Fitting a minibinder to a Tox-REase-7 domain

A protein surface that mixes oily side chains, charged groups and exposed backbone poses an awkward chemical problem. A binder has to fit its shape while compensating any polar groups that it cuts off from water. The target here, a Tox-REase-7 domain-containing protein from Skermanella stibiiresistens, presents such a surface to an 85-residue minibinder. None of these binders has been made or tested, and all structures and binding effects are computed.

Target sequence: MTVSLNKRFGDAFEAAALSAIRSVVKKTRSYSHALRRITYPDARTDTFLAEVKSGAEVTLTPQIAAQLSIAKEEGLLYYLVVNMQTQVAPEVLARISSHAPSGAEGVAKGMVVRFETSSGKFFRY

Starting binder: ESEEERRRRRQDRFMREFRRALSDVRNRRGKNTLRAARFIFILFRLDFSDEDEVDFDFDSDSDSEEELDRLDREFRRFYRRVRRR

The binder meets the target with its first two helices, a short strand and nearby loops. Each mutant is compared with the parent sequence, meaning the best design up to that point.

Does R35L send predicted binding up, down or nowhere? Down. Arg35, in the binder's second helix, hydrogen bonds to the target's Ser19, whereas leucine only grazes target residues Ser19 and Ala20. A leucine side chain cannot form that bond and probably gains too little packing to compensate, so arginine stays.

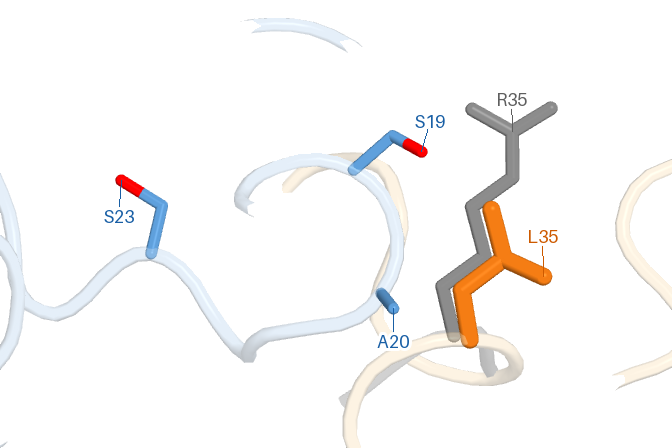
R35L beside target residues Ser19, Ala20 and Ser23, with the old side chain in gray, the new one in orange and the target's residues in blue. Throughout, dashed lines are the polar contacts of just the one model drawn; the text goes by what most predictions agree on, which may be fewer bonds.

If the binder carried L43K, would its binding get stronger? No, it is predicted to weaken sharply. Leu43, also in the second helix, rests against the target's Phe48 and Tyr79. The lysine mutant cannot be placed on the target with any certainty, so its contacts are unknown. The cost of burying a charge against this aromatic patch is a likely cause, and leucine is kept.

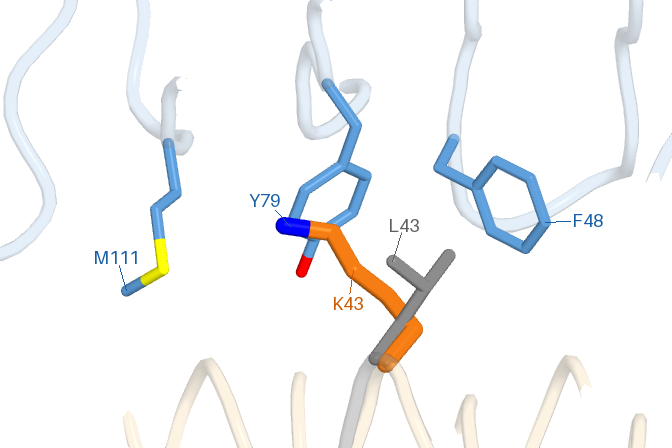
L43K, overlaid on the parent's pose, with the target's Phe48, Tyr79 and Met111.

Does E3S make this a better or a worse binder? Neither, as predicted binding stays comparable. Position 3 lies at the start of the binder's first helix, where neither glutamate nor serine makes lasting contact with the target. The binder's Asp47 loses touch with target Met111 at no apparent cost, and the parent sequence is unchanged.

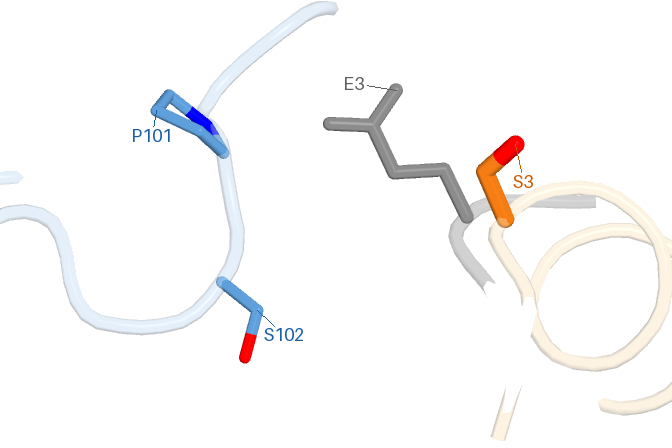
E3S, shown with the target's Pro101 and Ser102.

Does binding rise after E17D? Yes, it is predicted to rise. Glu17, in the binder's first helix, sits close to another negative charge, the target's Asp46. Aspartate is one carbon shorter and settles against target Thr47, while the binder's Phe39 picks up target Val81. The shorter side chain may fit more snugly or ease the repulsion. E17D joins the parent sequence.

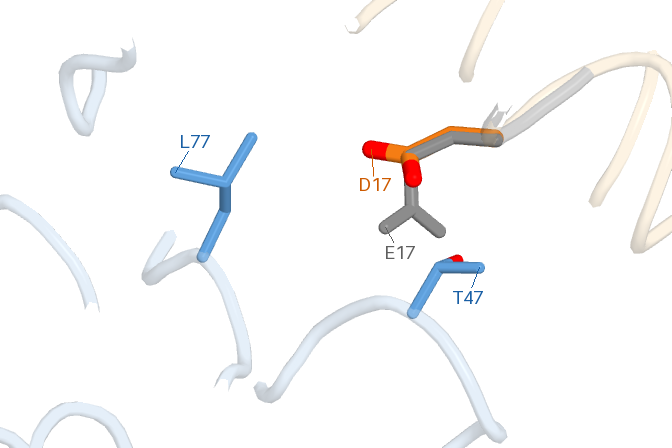
E17D with the target's Thr47 and Leu77, the parent overlaid on the mutant's pose.

Will the target be bound less tightly after E51W? Yes, far less tightly, according to the prediction. This binder loop residue has a backbone hydrogen bond with the target's Arg124 both before and after the substitution. Binder Phe39 does lose target Val81, but the contacts don't explain so large a drop. Glutamate stays.

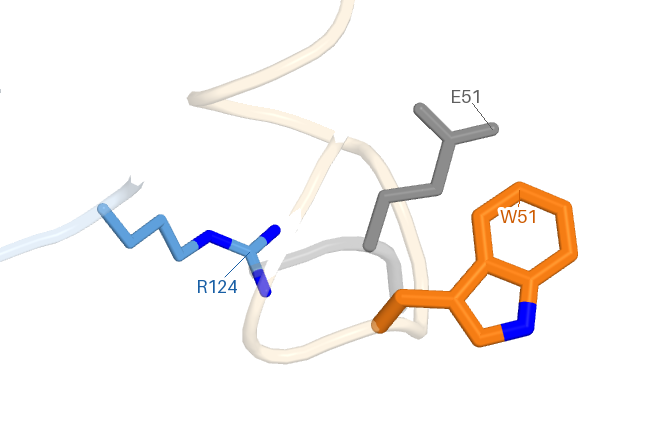
E51W with the target's Arg124, the parent overlaid on the mutant's pose.

Is predicted binding up, down or flat with F58M? Flat. Phe58, in the loop after the binder's strand, touches the target's Ala20, while methionine reaches target Gly120 instead. Binder Leu46 also parts from target Phe123. One hydrophobic contact may be standing in for another, and the substitution is not carried forward.

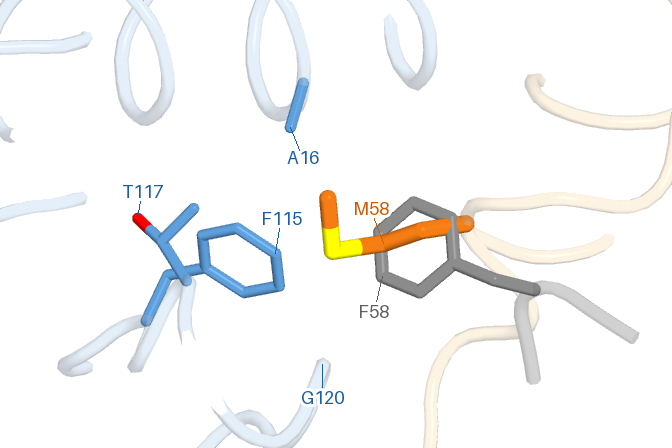
F58M with the target's Ala16, Phe115, Thr117 and Gly120, the parent overlaid on the mutant's pose.

Would a binder carrying F39S hold the target more strongly? No, its modelled binding is far weaker. Phe39 extends from the binder's second helix into a hydrophobic cluster formed by the target's Ile21, Phe48, Tyr79, Val81 and Phe122. The mutant sits differently on the target, its serine just brushing target residues Thr47, Leu77 and Tyr79. A small polar group presumably cannot replace the ring as an anchor, and phenylalanine remains.

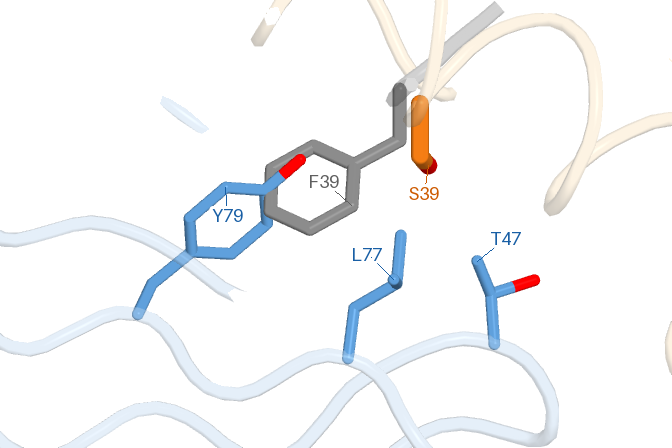
F39S with the target's Thr47, Leu77 and Tyr79, the parent overlaid on the mutant's pose.

Is the binder better or worse with E51R? It is predicted to be worse. The loop's backbone hydrogen bond with target Arg124 again survives. Binder Arg35 gains contact with target Ala20, but binder Phe56 loses its backbone pairing with target Gly120. Both replacements at position 51 remove a negative charge near the target's positive Arg124, which may contribute, though charge alone would not make tryptophan the more damaging one. Glu51 is retained.

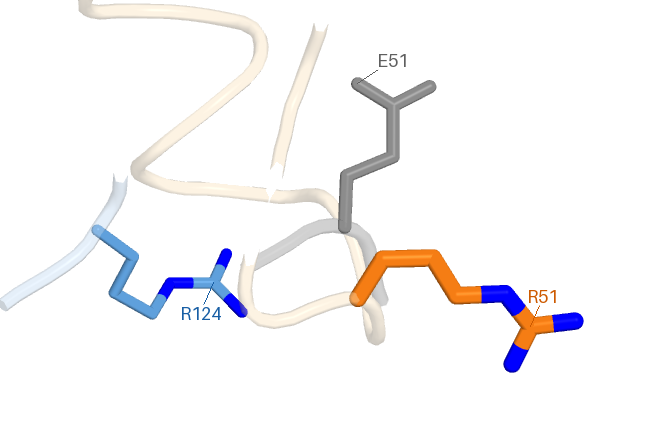
E51R with the target's Arg124, the parent overlaid on the mutant's pose.

Does R10L raise binding? Yes, computed binding rises. Arg10, in the binder's first helix, lies against the target's Val107 and Lys109, putting two positive charges close together. Leucine nestles against target Leu77 instead. Nearby, binder Arg6 gains a hydrogen bond to the backbone of target Glu105, and binder Arg7 meets target Val107.

Some packing is lost, as binder residues Phe39, Leu46 and Asp47 let go of the target's Val81, Phe123 and Met111, respectively. Trading repulsion for a hydrophobic contact seems to outweigh that, and R10L is carried forward.

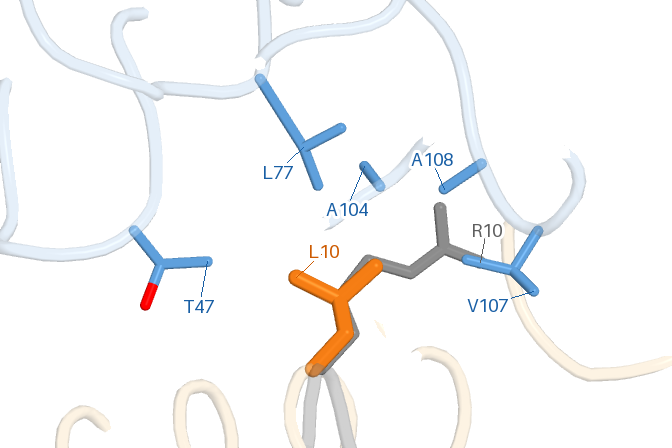
R10L with the target's Thr47, Leu77, Ala104, Val107 and Ala108, the parent overlaid on the mutant's pose.

Will D47Q loosen the hold on the target? No, the predicted hold is tighter. Asp47, at the end of the binder's second helix, touches and hydrogen bonds to the target's Tyr79. Glutamine keeps that bond, adds one to the backbone of target Lys109 and leans on target Ala108. Binder Phe39 also regains target Val81. The longer, neutral side chain can donate as well as accept hydrogen bonds, which probably lets it bridge the two sites. D47Q enters the parent sequence.

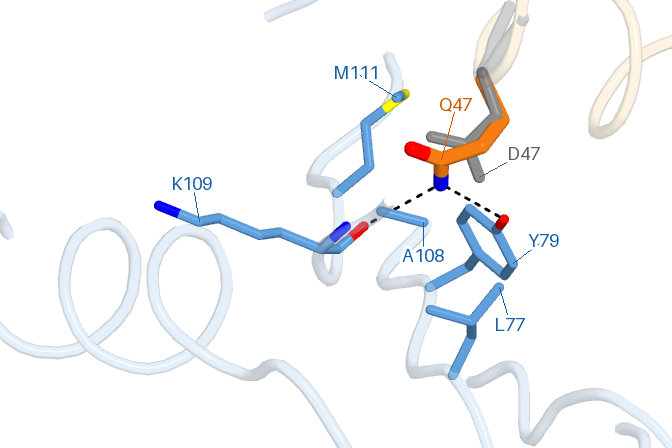
D47Q among the target's Leu77, Tyr79, Ala108, Lys109 and Met111.

Up, down or flat: what does E53Q do to binding? The prediction is flat. Glu53, on the binder's strand, forms a salt bridge with the target's Lys121 and lies against its Phe123. Glutamine keeps only the packing, suggesting that the charge pair adds little, as is common where water competes for the charges. The parent sequence stands.

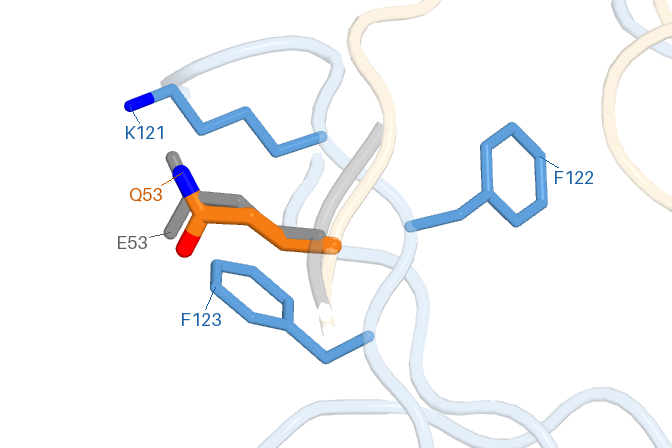
E53Q beside the target's Lys121, Phe122 and Phe123.

If the binder carried L10M, would binding strengthen? No, it is expected to stay about the same. Methionine preserves this first-helix contact with target Leu77 and also reaches target Ala104. Either uncharged, hydrophobic side chain appears to suit the spot, and leucine stays.

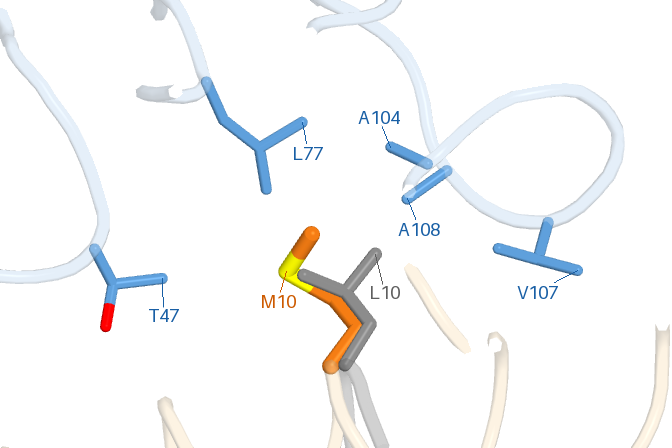
L10M among the target's Thr47, Leu77, Ala104, Val107 and Ala108.

Does V54L give a better binder or a worse one? Neither, since the two are comparable in the prediction. Both residues pair the binder's strand with target Phe122 through backbone atoms, which may explain why the extra carbon matters little. Target Arg124 gains a contact with binder Leu46 and loses its backbone pairing with binder Asp52. Valine is kept.

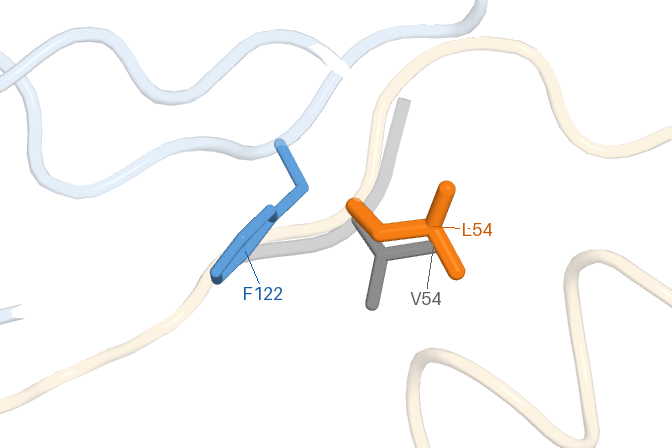
V54L next to the target's Phe122.

Does binding rise with I40V? No, modelled binding stays flat. Isoleucine and valine both reach target Phe48 from the binder's second helix, so the extra carbon of isoleucine seems dispensable. The parent sequence keeps Ile40.

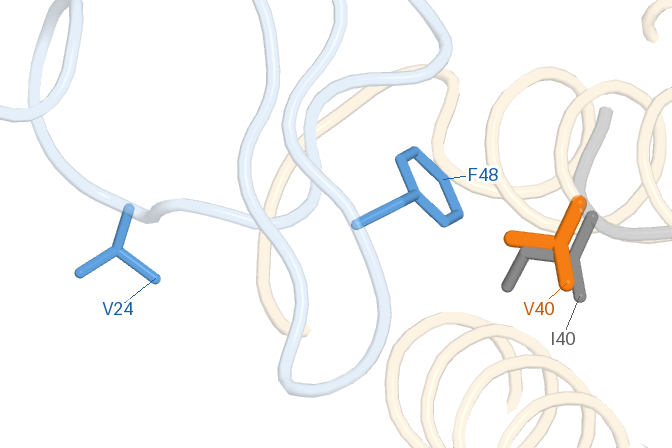
I40V with the target's Val24 and Phe48.

Will the target be held less tightly after F58Y? No, about equally tightly in the prediction. In the current parent, the binder's loop residue Phe58 touches target Ala16 and Phe115, and tyrosine keeps only Ala16. Binder Ala36 gains target Val24, while binder Leu46 loses target Val113. Together with the methionine result, this suggests a tolerant position, and phenylalanine remains.

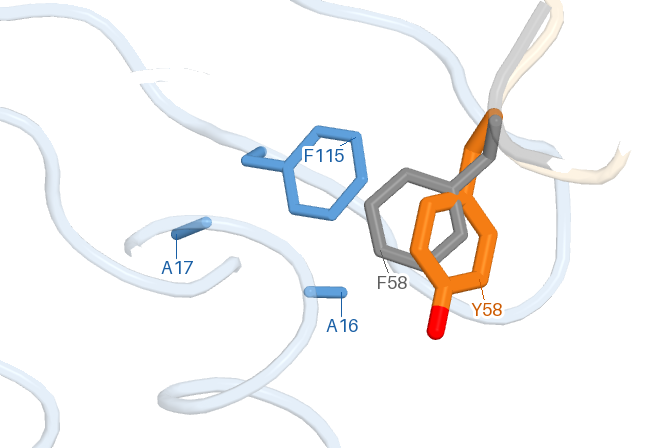
F58Y near the target's Ala16, Ala17 and Phe115.

Does E53D move binding up or down, or leave it flat? Computed binding is flat. On the binder's strand, the shorter acid retains both the salt bridge to target Lys121 and the contact with target Phe123. Neither length nor charge looks critical among the residues tried here, so Glu53 stays.

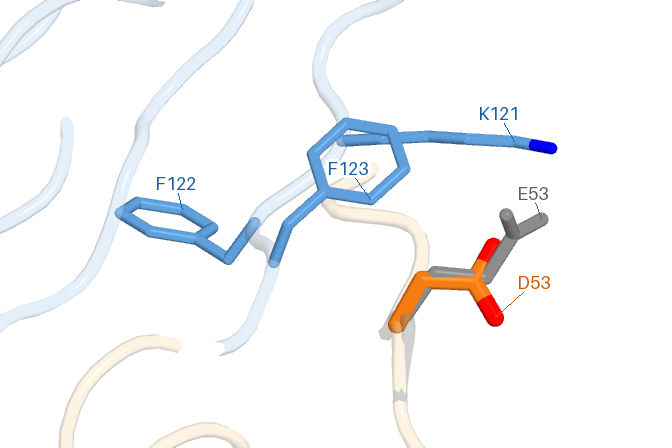
E53D beside the target's Lys121, Phe122 and Phe123.

Would binding get stronger with D52L? No, it is predicted to stay much the same. Asp52, in the loop before the binder's strand, holds target Arg124 through both backbone pairing and a salt bridge. Leucine keeps only the pairing, while binder Ala36 gains contact with target Val24. This salt bridge also appears expendable, and the substitution is not adopted.

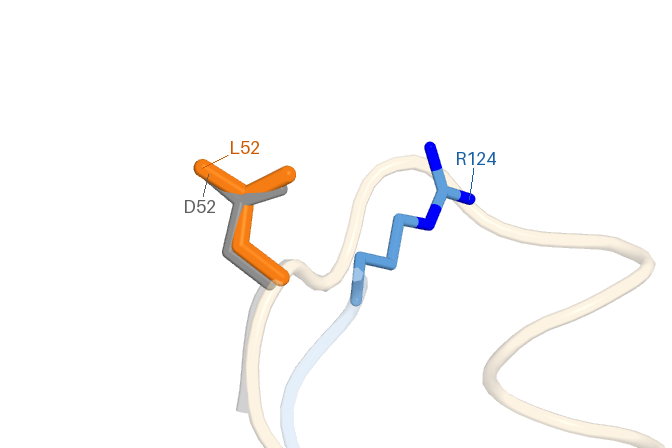
D52L next to the target's Arg124.

The best design overall carries R10L/E17D/D47Q. It is predicted to bind far better than the starting binder, and its interface is modelled with confidence.

Final sequence: ESEEERRRRLQDRFMRDFRRALSDVRNRRGKNTLRAARFIFILFRLQFSDEDEVDFDFDSDSDSEEELDRLDREFRRFYRRVRRR

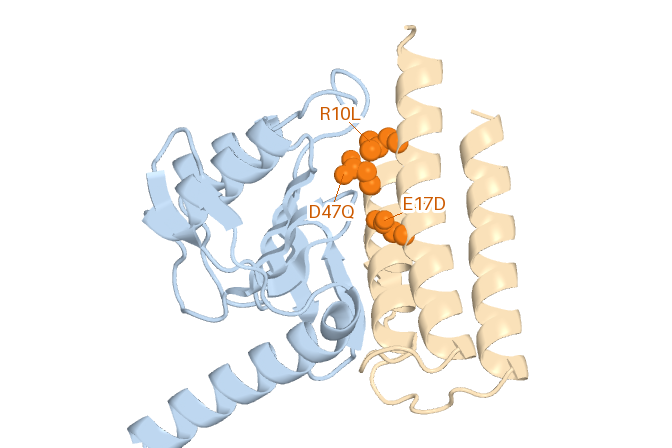
The final complex, with the target in pale blue, the binder in pale orange and the R10L/E17D/D47Q side chains as orange spheres.

What does this target want from a binder? The predictions favor a hydrophobic face on the second helix, with a large ring at position 39 and a nonpolar residue at 43 covering the target's patch around Phe48, Tyr79 and Phe122. Serine at 39 and lysine at 43 are both very costly.

Around that core, they favor leucine or methionine at binder position 10, against target Leu77, over a positive charge beside target Lys109. They also prefer hydrogen bonding side chains of the appropriate reach: binder Arg35 for target Ser19, and binder Gln47 for target Tyr79 and the Lys109 backbone. At binder position 17 they favor the shorter aspartate, which in the final model hydrogen bonds to the target's Thr45 and Thr47 despite remaining near its Asp46.

Along the target's strand, binder residues 52, 54 and 56 pair with the backbone of target Arg124, Phe122 and Gly120. The side chains tried at binder positions 52 to 54 make little predicted difference, and either salt bridge can be given up on its own. Binder position 51 is less forgiving, and there the predictions favor keeping glutamate and avoiding tryptophan or arginine.